# Reading an antibody interface on a bacterial phage-related protein

Our starting design is an antibody Fv, a heavy and a light variable domain, set against a phage-related protein from bacteria.

The target, possibly one domain of a larger protein: MDAVPLNPERLRKLVWLVDSLDRLTGLPPAVRHKLGFALYQAQIGQKHESAKMLHGFAETVWQVRADDPGGTYRAVYVAQLGEAVYVLHVFQKKATSGIATPQRELDLIRQRLQLARKLAGN

The starting design: VH: QVQLQQSDAELVKPGASVKISCKASGYIFTDYNMHWVKQKPEQGLEWIGYIRPSEDTTKYNEKFKGKATLTADKSSSTAYMQLNSLTSEDSAVYFCKMGSIYYWGQGTTLTVSS VL: DIVMTQSQKFMSTSLGNRVSVTCKASQNIINLVAWFQQKPGQSPKTLIYSAITRFSGVPDRFTGSGSGTDFTLTINNVQSEDLAEYFCQQNYELPLTFGGGTKLEIK

Structure prediction before any mutation:
């Protein structure tokens, strides 16, 4: 745990879409901590240094990657949609699927981004 | 609207098994894990485990391995928990829960009488 | 396992008052805590998750705060229907664990 200064006046809500929280909770400890902390940084208006923009979306969609011997794990979120950080998806990318995000995961992210828009724009 | 309808209360003898059902409606059943929680007045709430219906995978609290078995039937949007080798310690109210934080079923009271 | 401690088992207050229920985690859980309300004879209902995020339909008078190990549920302008037991739960690691509960009485 690092000693990052908290700014409670700027702390955005963290909204977990669908099964994303359950998926995070099930990850290996170091992966879970890194991804969880990156999401907390998004809540305080910061971007974790390992966050990368996921292309192919109208909104700025971020992903944070965490590696462990069992594979690569990713958390995908949007923070510029209303007053909350919406966690769209958390998943494992297995080595056998190449370097690109599988189409199935991209489709889920697209569907959940539509849900985030409704929640933010209602 | 989300509803989790659990099966009726059970009165059973020690050594028996029971299967509690949780029928889900109002959401896509395979989108969420189904969690199970035990509640006793003096011991509070204990997490039993979950099943992920989309993958038919389970995770259990070590305390309940061998005691509880979680299954799901995607075609009926129903999750099940079987409790084996019942003792008086298993007398409790059991809840199903959509995801780790969202909606709770109404509870199923299990009474194991000697 | 992560132990969630609610040090006050019982609390008593009057209508319109502000009350705070506390929950302490045995280790840093970032902000991965939820709060549930259980009225007598009913199943629990979700109030707050991720420390501060109100669940759908929850009145604004319920607020959550805290991070790391110390978390608070605050009920402003207490109403008669707030007579309930309140539980925290951590979502940081399996097994999920709950606090022992805090029963709120209204005089």
């Amino acid at each position: 745990m690092d000693a990052v200064p908290l700014n409670p006046e700027r702390l955005r809500k963290l909204v977990w879409l669908v099964d994303s929280l359950d998926r995070l909770t099930g990850l290996p400890p170091a992966v879970r901590h890194k991804l969880g902390f990156a999401l907390y940084q998004a809540q305080i208006g910061q971007k974790h240094e390992s966050a990368k923009m996921l292309h192919g979306f109208a909104e700025t969609v971020w992903q944070v990657r965490a590696d462990d011997p069992g594979g690569t794990y990713r958390a995908v979120y949007v923070a510029q949609l209303g007053e909350a950080v919406y966690v769209l998806h958390v998943f494992q990318k297995k080595a056998t699927s190449g370097i690109a995000t599988p189409q199935r995961e991209l489709d889920l992210i697209r569907q959940r981004l539509q849900l985030a828009r409704k929640l933010a724009g209602n | 609207q989300v509803q989790l309808q659990q099966s009726d209360a059970e009165l059973v003898k020690p050594g028996a098994s029971v299967k509690i059902s949780c029928k889900a409606s109002g959401y896509i059943f395979t989108d969420y894990n189904m969690h199970w929680v035990k509640q006793k007045p003096e011991q509070g709430l204990e997490w039993i485990g979950y099943i992920r219906p989309s993958e038919d995978t389970t995770k259990y609290n070590e305390k309940f391995k061998g005691k509880a078995t979680l299954t799901a039937d995607k075609s009926s949007s129903t999750a099940y928990m079987q409790l084996n080798s019942l003792t008086s310690e298993d007398s409790a109210v059991y809840f199903c829960k959509m995801g780790s934080i969202y909606y709770w079923g109404q509870g199923t009271t299990l009474t194991v009488s000697s | 396992d992560i132990v969630m401690t609610q040090s006050q088992k019982f609390m008593s207050t009057s209508l319109g008052n502000r009350v705070s229920v506390t929950c302490k985690a045995s280790q840093n859980i970032i902000n991965l805590v939820a709060w549930f309300q259980q009225k007598p004879g009913q199943s629990p209902k979700t109030l707050i998750y991720s420390a501060i995020t109100r669940f759908s339909g929850v009145p604004d008078r319920f607020t959550g705060s805290g991070s790391g190990t110390d978390f608070t549920l605050t009920i402003n302008n207490v109403q008669s229907e707030d007579l309930a037991e309140y539980f925290c739960q951590q979502n940081y690691e399996l097994p999920l664990t709950f606090g022992g509960g805090t029963k709120l009485e209204i005089k």

Every structure and outcome here is computed, and none has been checked by experiment. Numbering runs sequentially along each chain, with no antibody scheme. Binder residues are labelled heavy or light, and unlabelled residues belong to the target.

Look first at the heavy chain. Heavy N33, H35 and S100 hydrogen-bond to D22, while heavy E55 forms a salt bridge with R23. The light chain gathers around W16, a strand residue, and reaches the helical residues T25, R32 and H33 through CDR-L3.

Each variant is compared with the parent sequence, meaning the best design so far.

## 1. Heavy D31R and light S50M

When heavy D31R and light S50M are introduced, predicted binding declines sharply. In the parent sequence, heavy D31 rests against V18, and light S50 touches L14 and hydrogen-bonds to W16. The variant cannot be placed reliably, so we have no new contacts to read. Methionine lacks serine's hydroxyl, but the heavy-chain charge reversal could also be responsible.

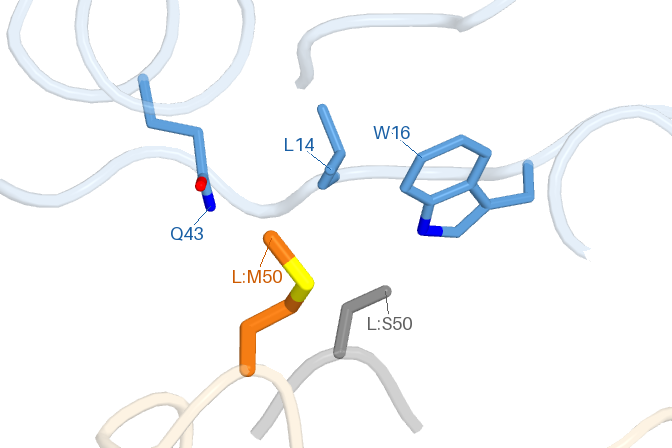
Light S50M near target L14, W16 and Q43, with the old side chain gray, the new one orange and target residues blue. Only one of the repeated predictions is pictured each time, with dashes for its possible hydrogen bonds; a bond that most other predictions lack is treated as absent in the text.

## 2. Heavy Y32V and light Y49L

The thing to know about heavy Y32V with light Y49L is that the pair greatly weakens the modelled interaction. Heavy Y32, in CDR-H1, lies against V18, and light Y49, in the framework, against W16. With both rings gone, no dependable arrangement emerges. The smaller side chains may cover those surfaces poorly.

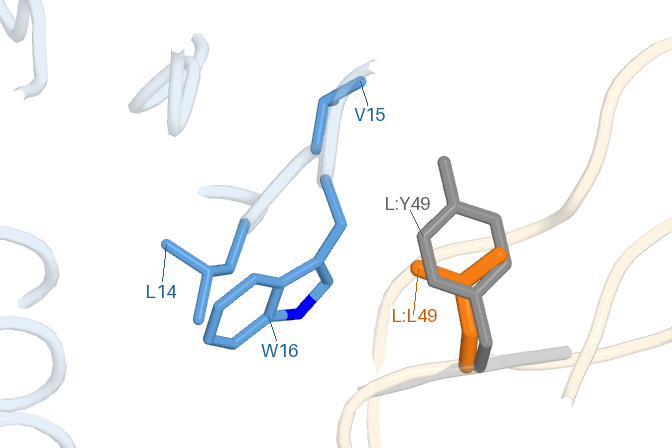
Light Y49L beside target L14, V15 and W16.

## 3. Light E93Q

The predicted affinity conferred by light E93Q roughly equals that of the parent sequence. This CDR-L3 residue trades its salt bridge with R32 for a hydrogen bond, suggesting that a neutral polar partner is enough. We keep the starting design.

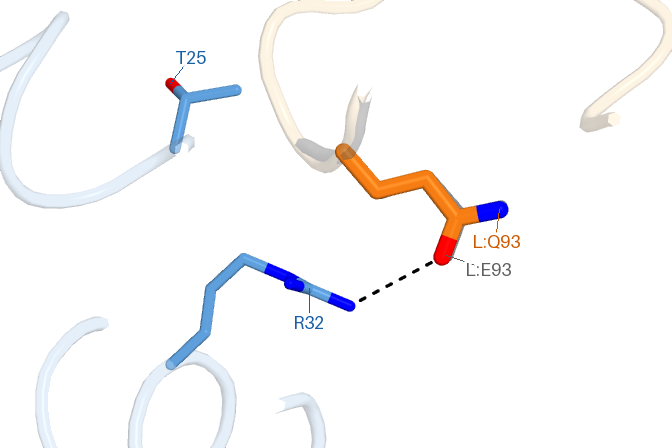
Light E93Q beside target T25 and R32.

## 4. Light N91Q

Per the model, binding after light N91Q moves upward. Like asparagine, glutamine touches L21 and makes a backbone hydrogen bond with T25. The gains appear elsewhere: heavy R52 settles against R23, heavy I101 against W16, and light E93 against R32. Perhaps the extra methylene subtly reseats the interface. This variant becomes the parent sequence.

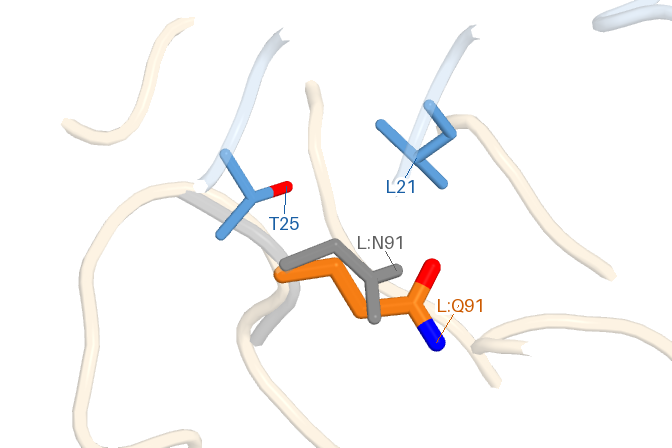
Light N91Q beside target L21 and T25.

## 5. Heavy H35R and light T53V

With heavy H35R and light T53V introduced, computed binding falls steeply. Heavy H35 hydrogen-bonds to D22 in the parent, while light T53 touches K13 and bonds to the L14 backbone. The variant yields no trustworthy structure. Arginine may be too long despite its complementary charge, and valine has no hydroxyl to offer; either could matter.

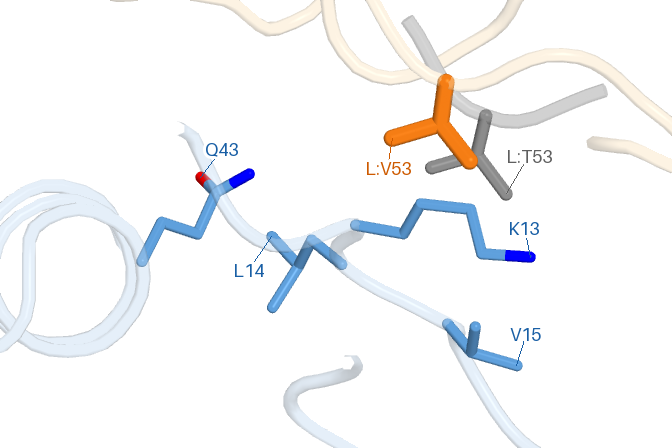
Light T53V near target K13, L14, V15 and Q43.

## 6. Heavy D31F and light Y49W

What to know about heavy D31F with light Y49W is that they weaken the predicted interaction. Phenylalanine keeps the V18 contact. Tryptophan gives up tyrosine's contact with W16 and hydrogen-bonds to the L14 backbone instead, while light I52 and R54 draw away from K13. The new bond may not repay the lost packing, although the substitutions cannot be judged separately.

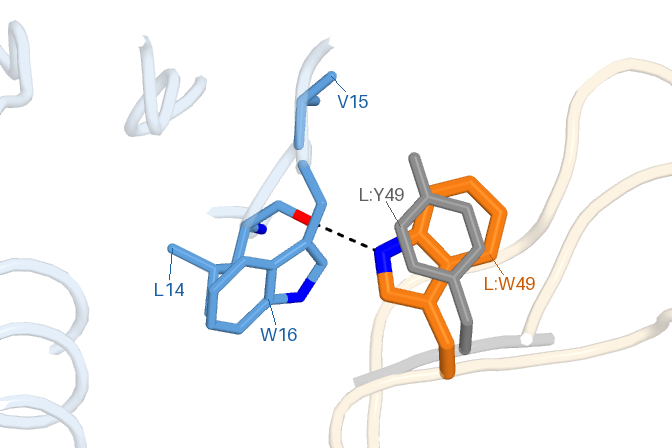
Light Y49W beside target L14, V15 and W16.

## 7. Heavy R52S

The expected affinity with heavy R52S trails that of the parent sequence. You might expect relief from removing a positive charge beside R23. But this CDR-H2 arginine also lies against R23, whereas serine makes no lasting contact, and light I52 loses K13 as well. The packing seems to outweigh the repulsion, perhaps because heavy E55 offsets the charge.

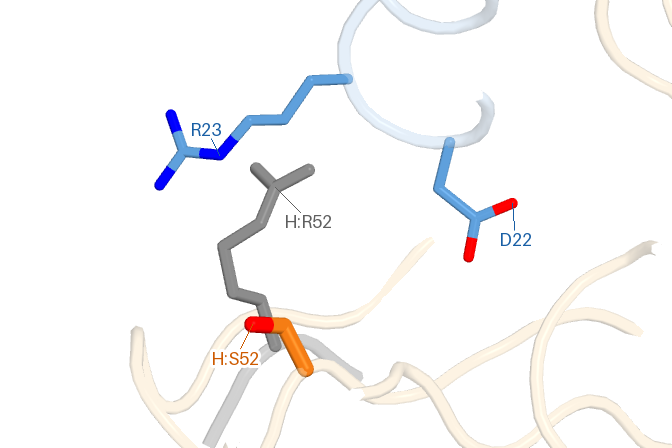
Heavy R52S near target D22 and R23.

## 8. Heavy Y32W and light L32F

Per the model, binding after heavy Y32W and light L32F moves far downward. Tryptophan still meets V18, and phenylalanine extends leucine's W16 contact to L21, L24 and G36. Meanwhile heavy D31 loses V18, light I30 loses H33, and light I52 loses K13. The larger rings may gain their reach by displacing other residues.

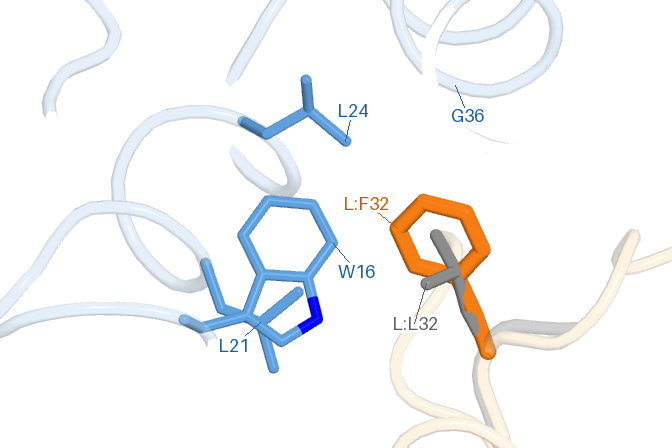
Light L32F among target W16, L21, L24 and G36.

## 9. Heavy I101M and heavy Y102G

When heavy I101M and Y102G enter CDR-H3, predicted binding declines. Methionine preserves the contacts with W16 and L21, and heavy S100 picks up L21. Glycine, however, loses tyrosine's hydrogen bonds to the backbone of W16 and V18. That loss is the likelier cause, though this pair does not isolate it.

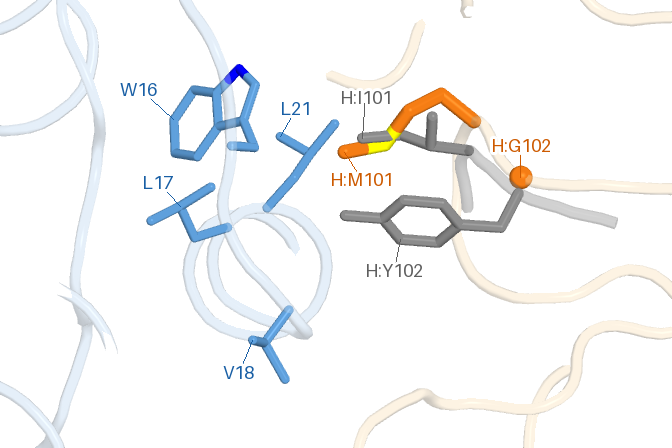
Heavy I101M and Y102G near target W16, L17, V18 and L21.

## 10. Light Y92Q

The point about light Y92Q is that it greatly weakens the modelled interaction. The backbone hydrogen bond with R32 survives, but the bond to H33 disappears. Heavy R52 also loses its packing with R23, while heavy S100 gains L21. Glutamine is polar too, so tyrosine's reach and rigidity are probably what suit this spot.

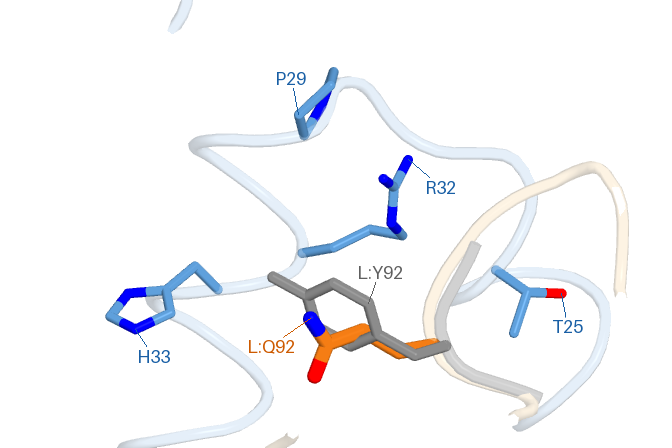
Light Y92Q near target T25, P29, R32 and H33.

## 11. Heavy H35Y

The computed affinity with heavy H35Y falls far short of the parent's. Tyrosine keeps the hydrogen bond to D22 and even presses against that residue, yet heavy I101 loses both W16 and L21. Our inference is that the longer side chain disrupts nearby hydrophobic packing. Crowding would also fit the earlier arginine variant.

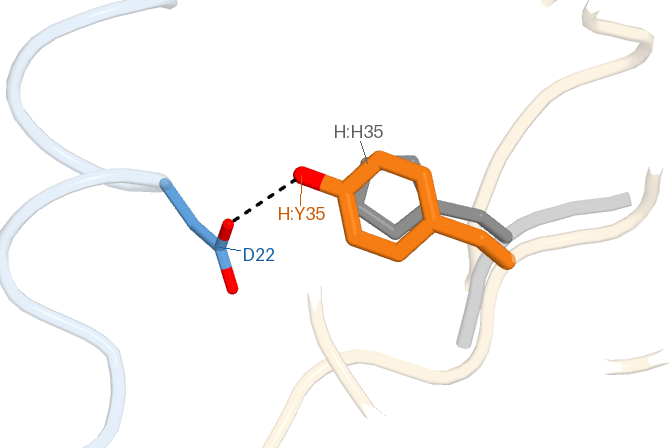
Heavy H35Y beside target D22.

## 12. Heavy Y102M and light Y49I

According to the model, binding after heavy Y102M and light Y49I moves downward. Methionine cannot reproduce tyrosine's bonds to the W16 and V18 backbone, isoleucine only grazes W16, and light I52 loses K13. Both substitutions loosen the hold around W16, so either may contribute.

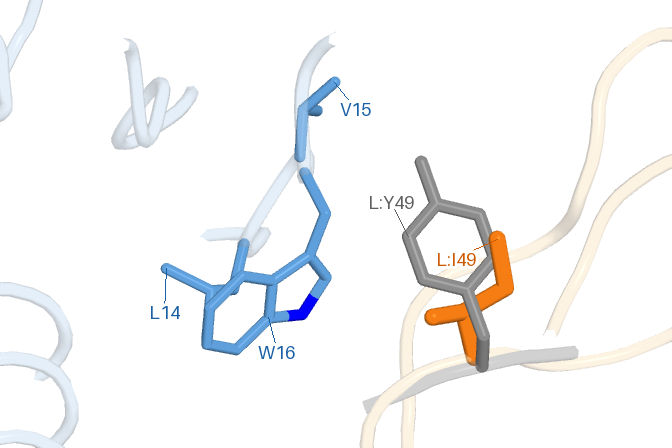
Light Y49I beside target L14, V15 and W16.

## 13. Light E93A

When light E93A is introduced, predicted binding improves. Glutamate's salt bridge and packing with R32 give way to a faint brush against T25 and R32, and light L32 gains contact with L21. These contacts do not readily explain the improvement, but the salt bridge again looks dispensable. We carry alanine forward in the parent sequence.

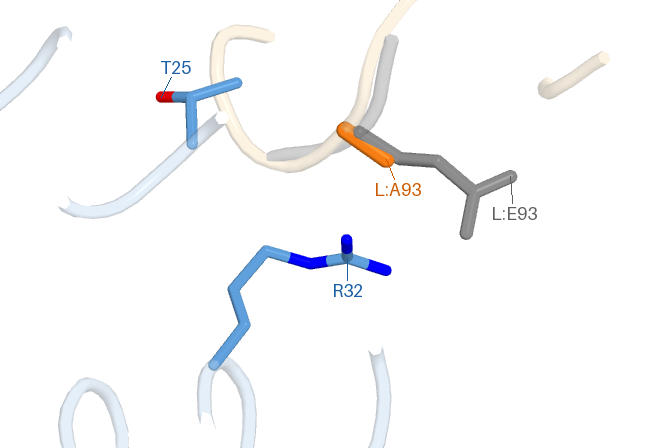
Light E93A beside target T25 and R32.

## 14. Light A51M and light A93Q

The thing to know about light A51M with A93Q is that together they strengthen the predicted interaction. Methionine just reaches L11 from CDR-L2, where alanine had no steady contact. Glutamine lies along R32 and hydrogen-bonds to it. Heavy S100 gains a backbone bond with D22, and heavy Y102 a bond to the V18 backbone. Against that, heavy N33 loses its D22 bond, and light I30 leaves H33 and F37.

Glutamine here made little difference in the starting background, and methionine is never tried alone, so neither gets individual credit. We keep both.

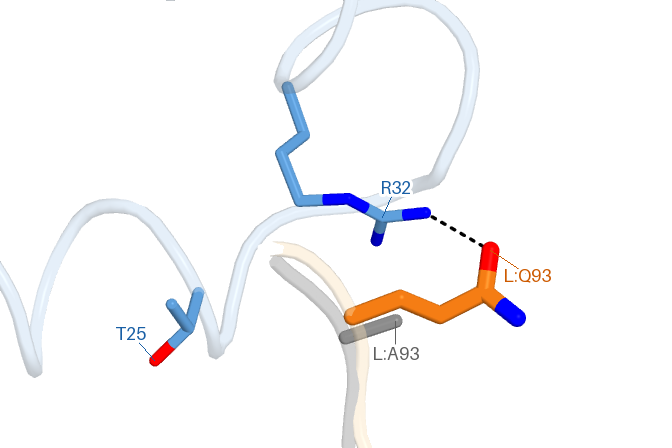
Light A93Q beside target T25 and R32.

## What this target wants

The best design carries light A51M, N91Q and E93Q relative to the start. It is predicted to bind far better, with a confidently modelled interface.

Its sequence: VH: QVQLQQSDAELVKPGASVKISCKASGYIFTDYNMHWVKQKPEQGLEWIGYIRPSEDTTKYNEKFKGKATLTADKSSSTAYMQLNSLTSEDSAVYFCKMGSIYYWGQGTTLTVSS VL: DIVMTQSQKFMSTSLGNRVSVTCKASQNIINLVAWFQQKPGQSPKTLIYSMITRFSGVPDRFTGSGSGTDFTLTINNVQSEDLAEYFCQQQYQLPLTFGGGTKLEIK

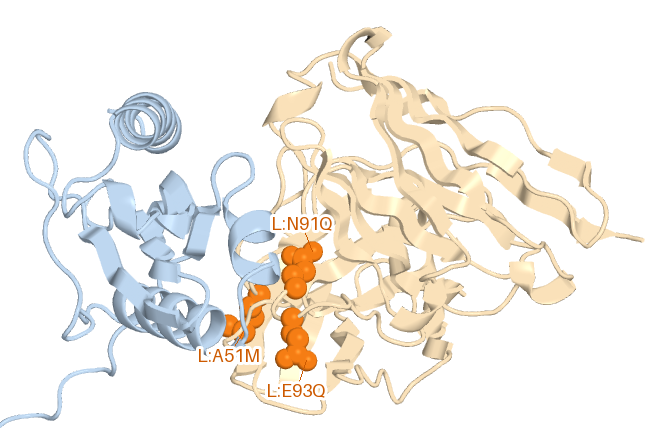
The final complex, with the target pale blue, the binder pale orange and side chains that differ from the start as orange spheres.

Around D22 and R23, the predictions favor a compact hydrogen-bond partner at heavy 35, supported by heavy S100, and the long arginine at heavy 52 alongside heavy E55.

Around W16, V18 and L21, they favor hydrophobic cover from heavy I101 and light L32, with hydrogen bonds from heavy Y102, light S50 and light T53. Tyrosines at heavy 32 and light 49 also look worth keeping. The evidence for this region comes from paired substitutions, so it is less certain for any single position.

In CDR-L3, they favor glutamine at light 91, tyrosine at light 92 to reach H33, and a neutral residue at light 93.

They discourage enlarging heavy 35, shortening heavy 52, and adding rings that win local contacts at their neighbors' expense. On this target, charge pairing alone is a poor guide to predicted binding.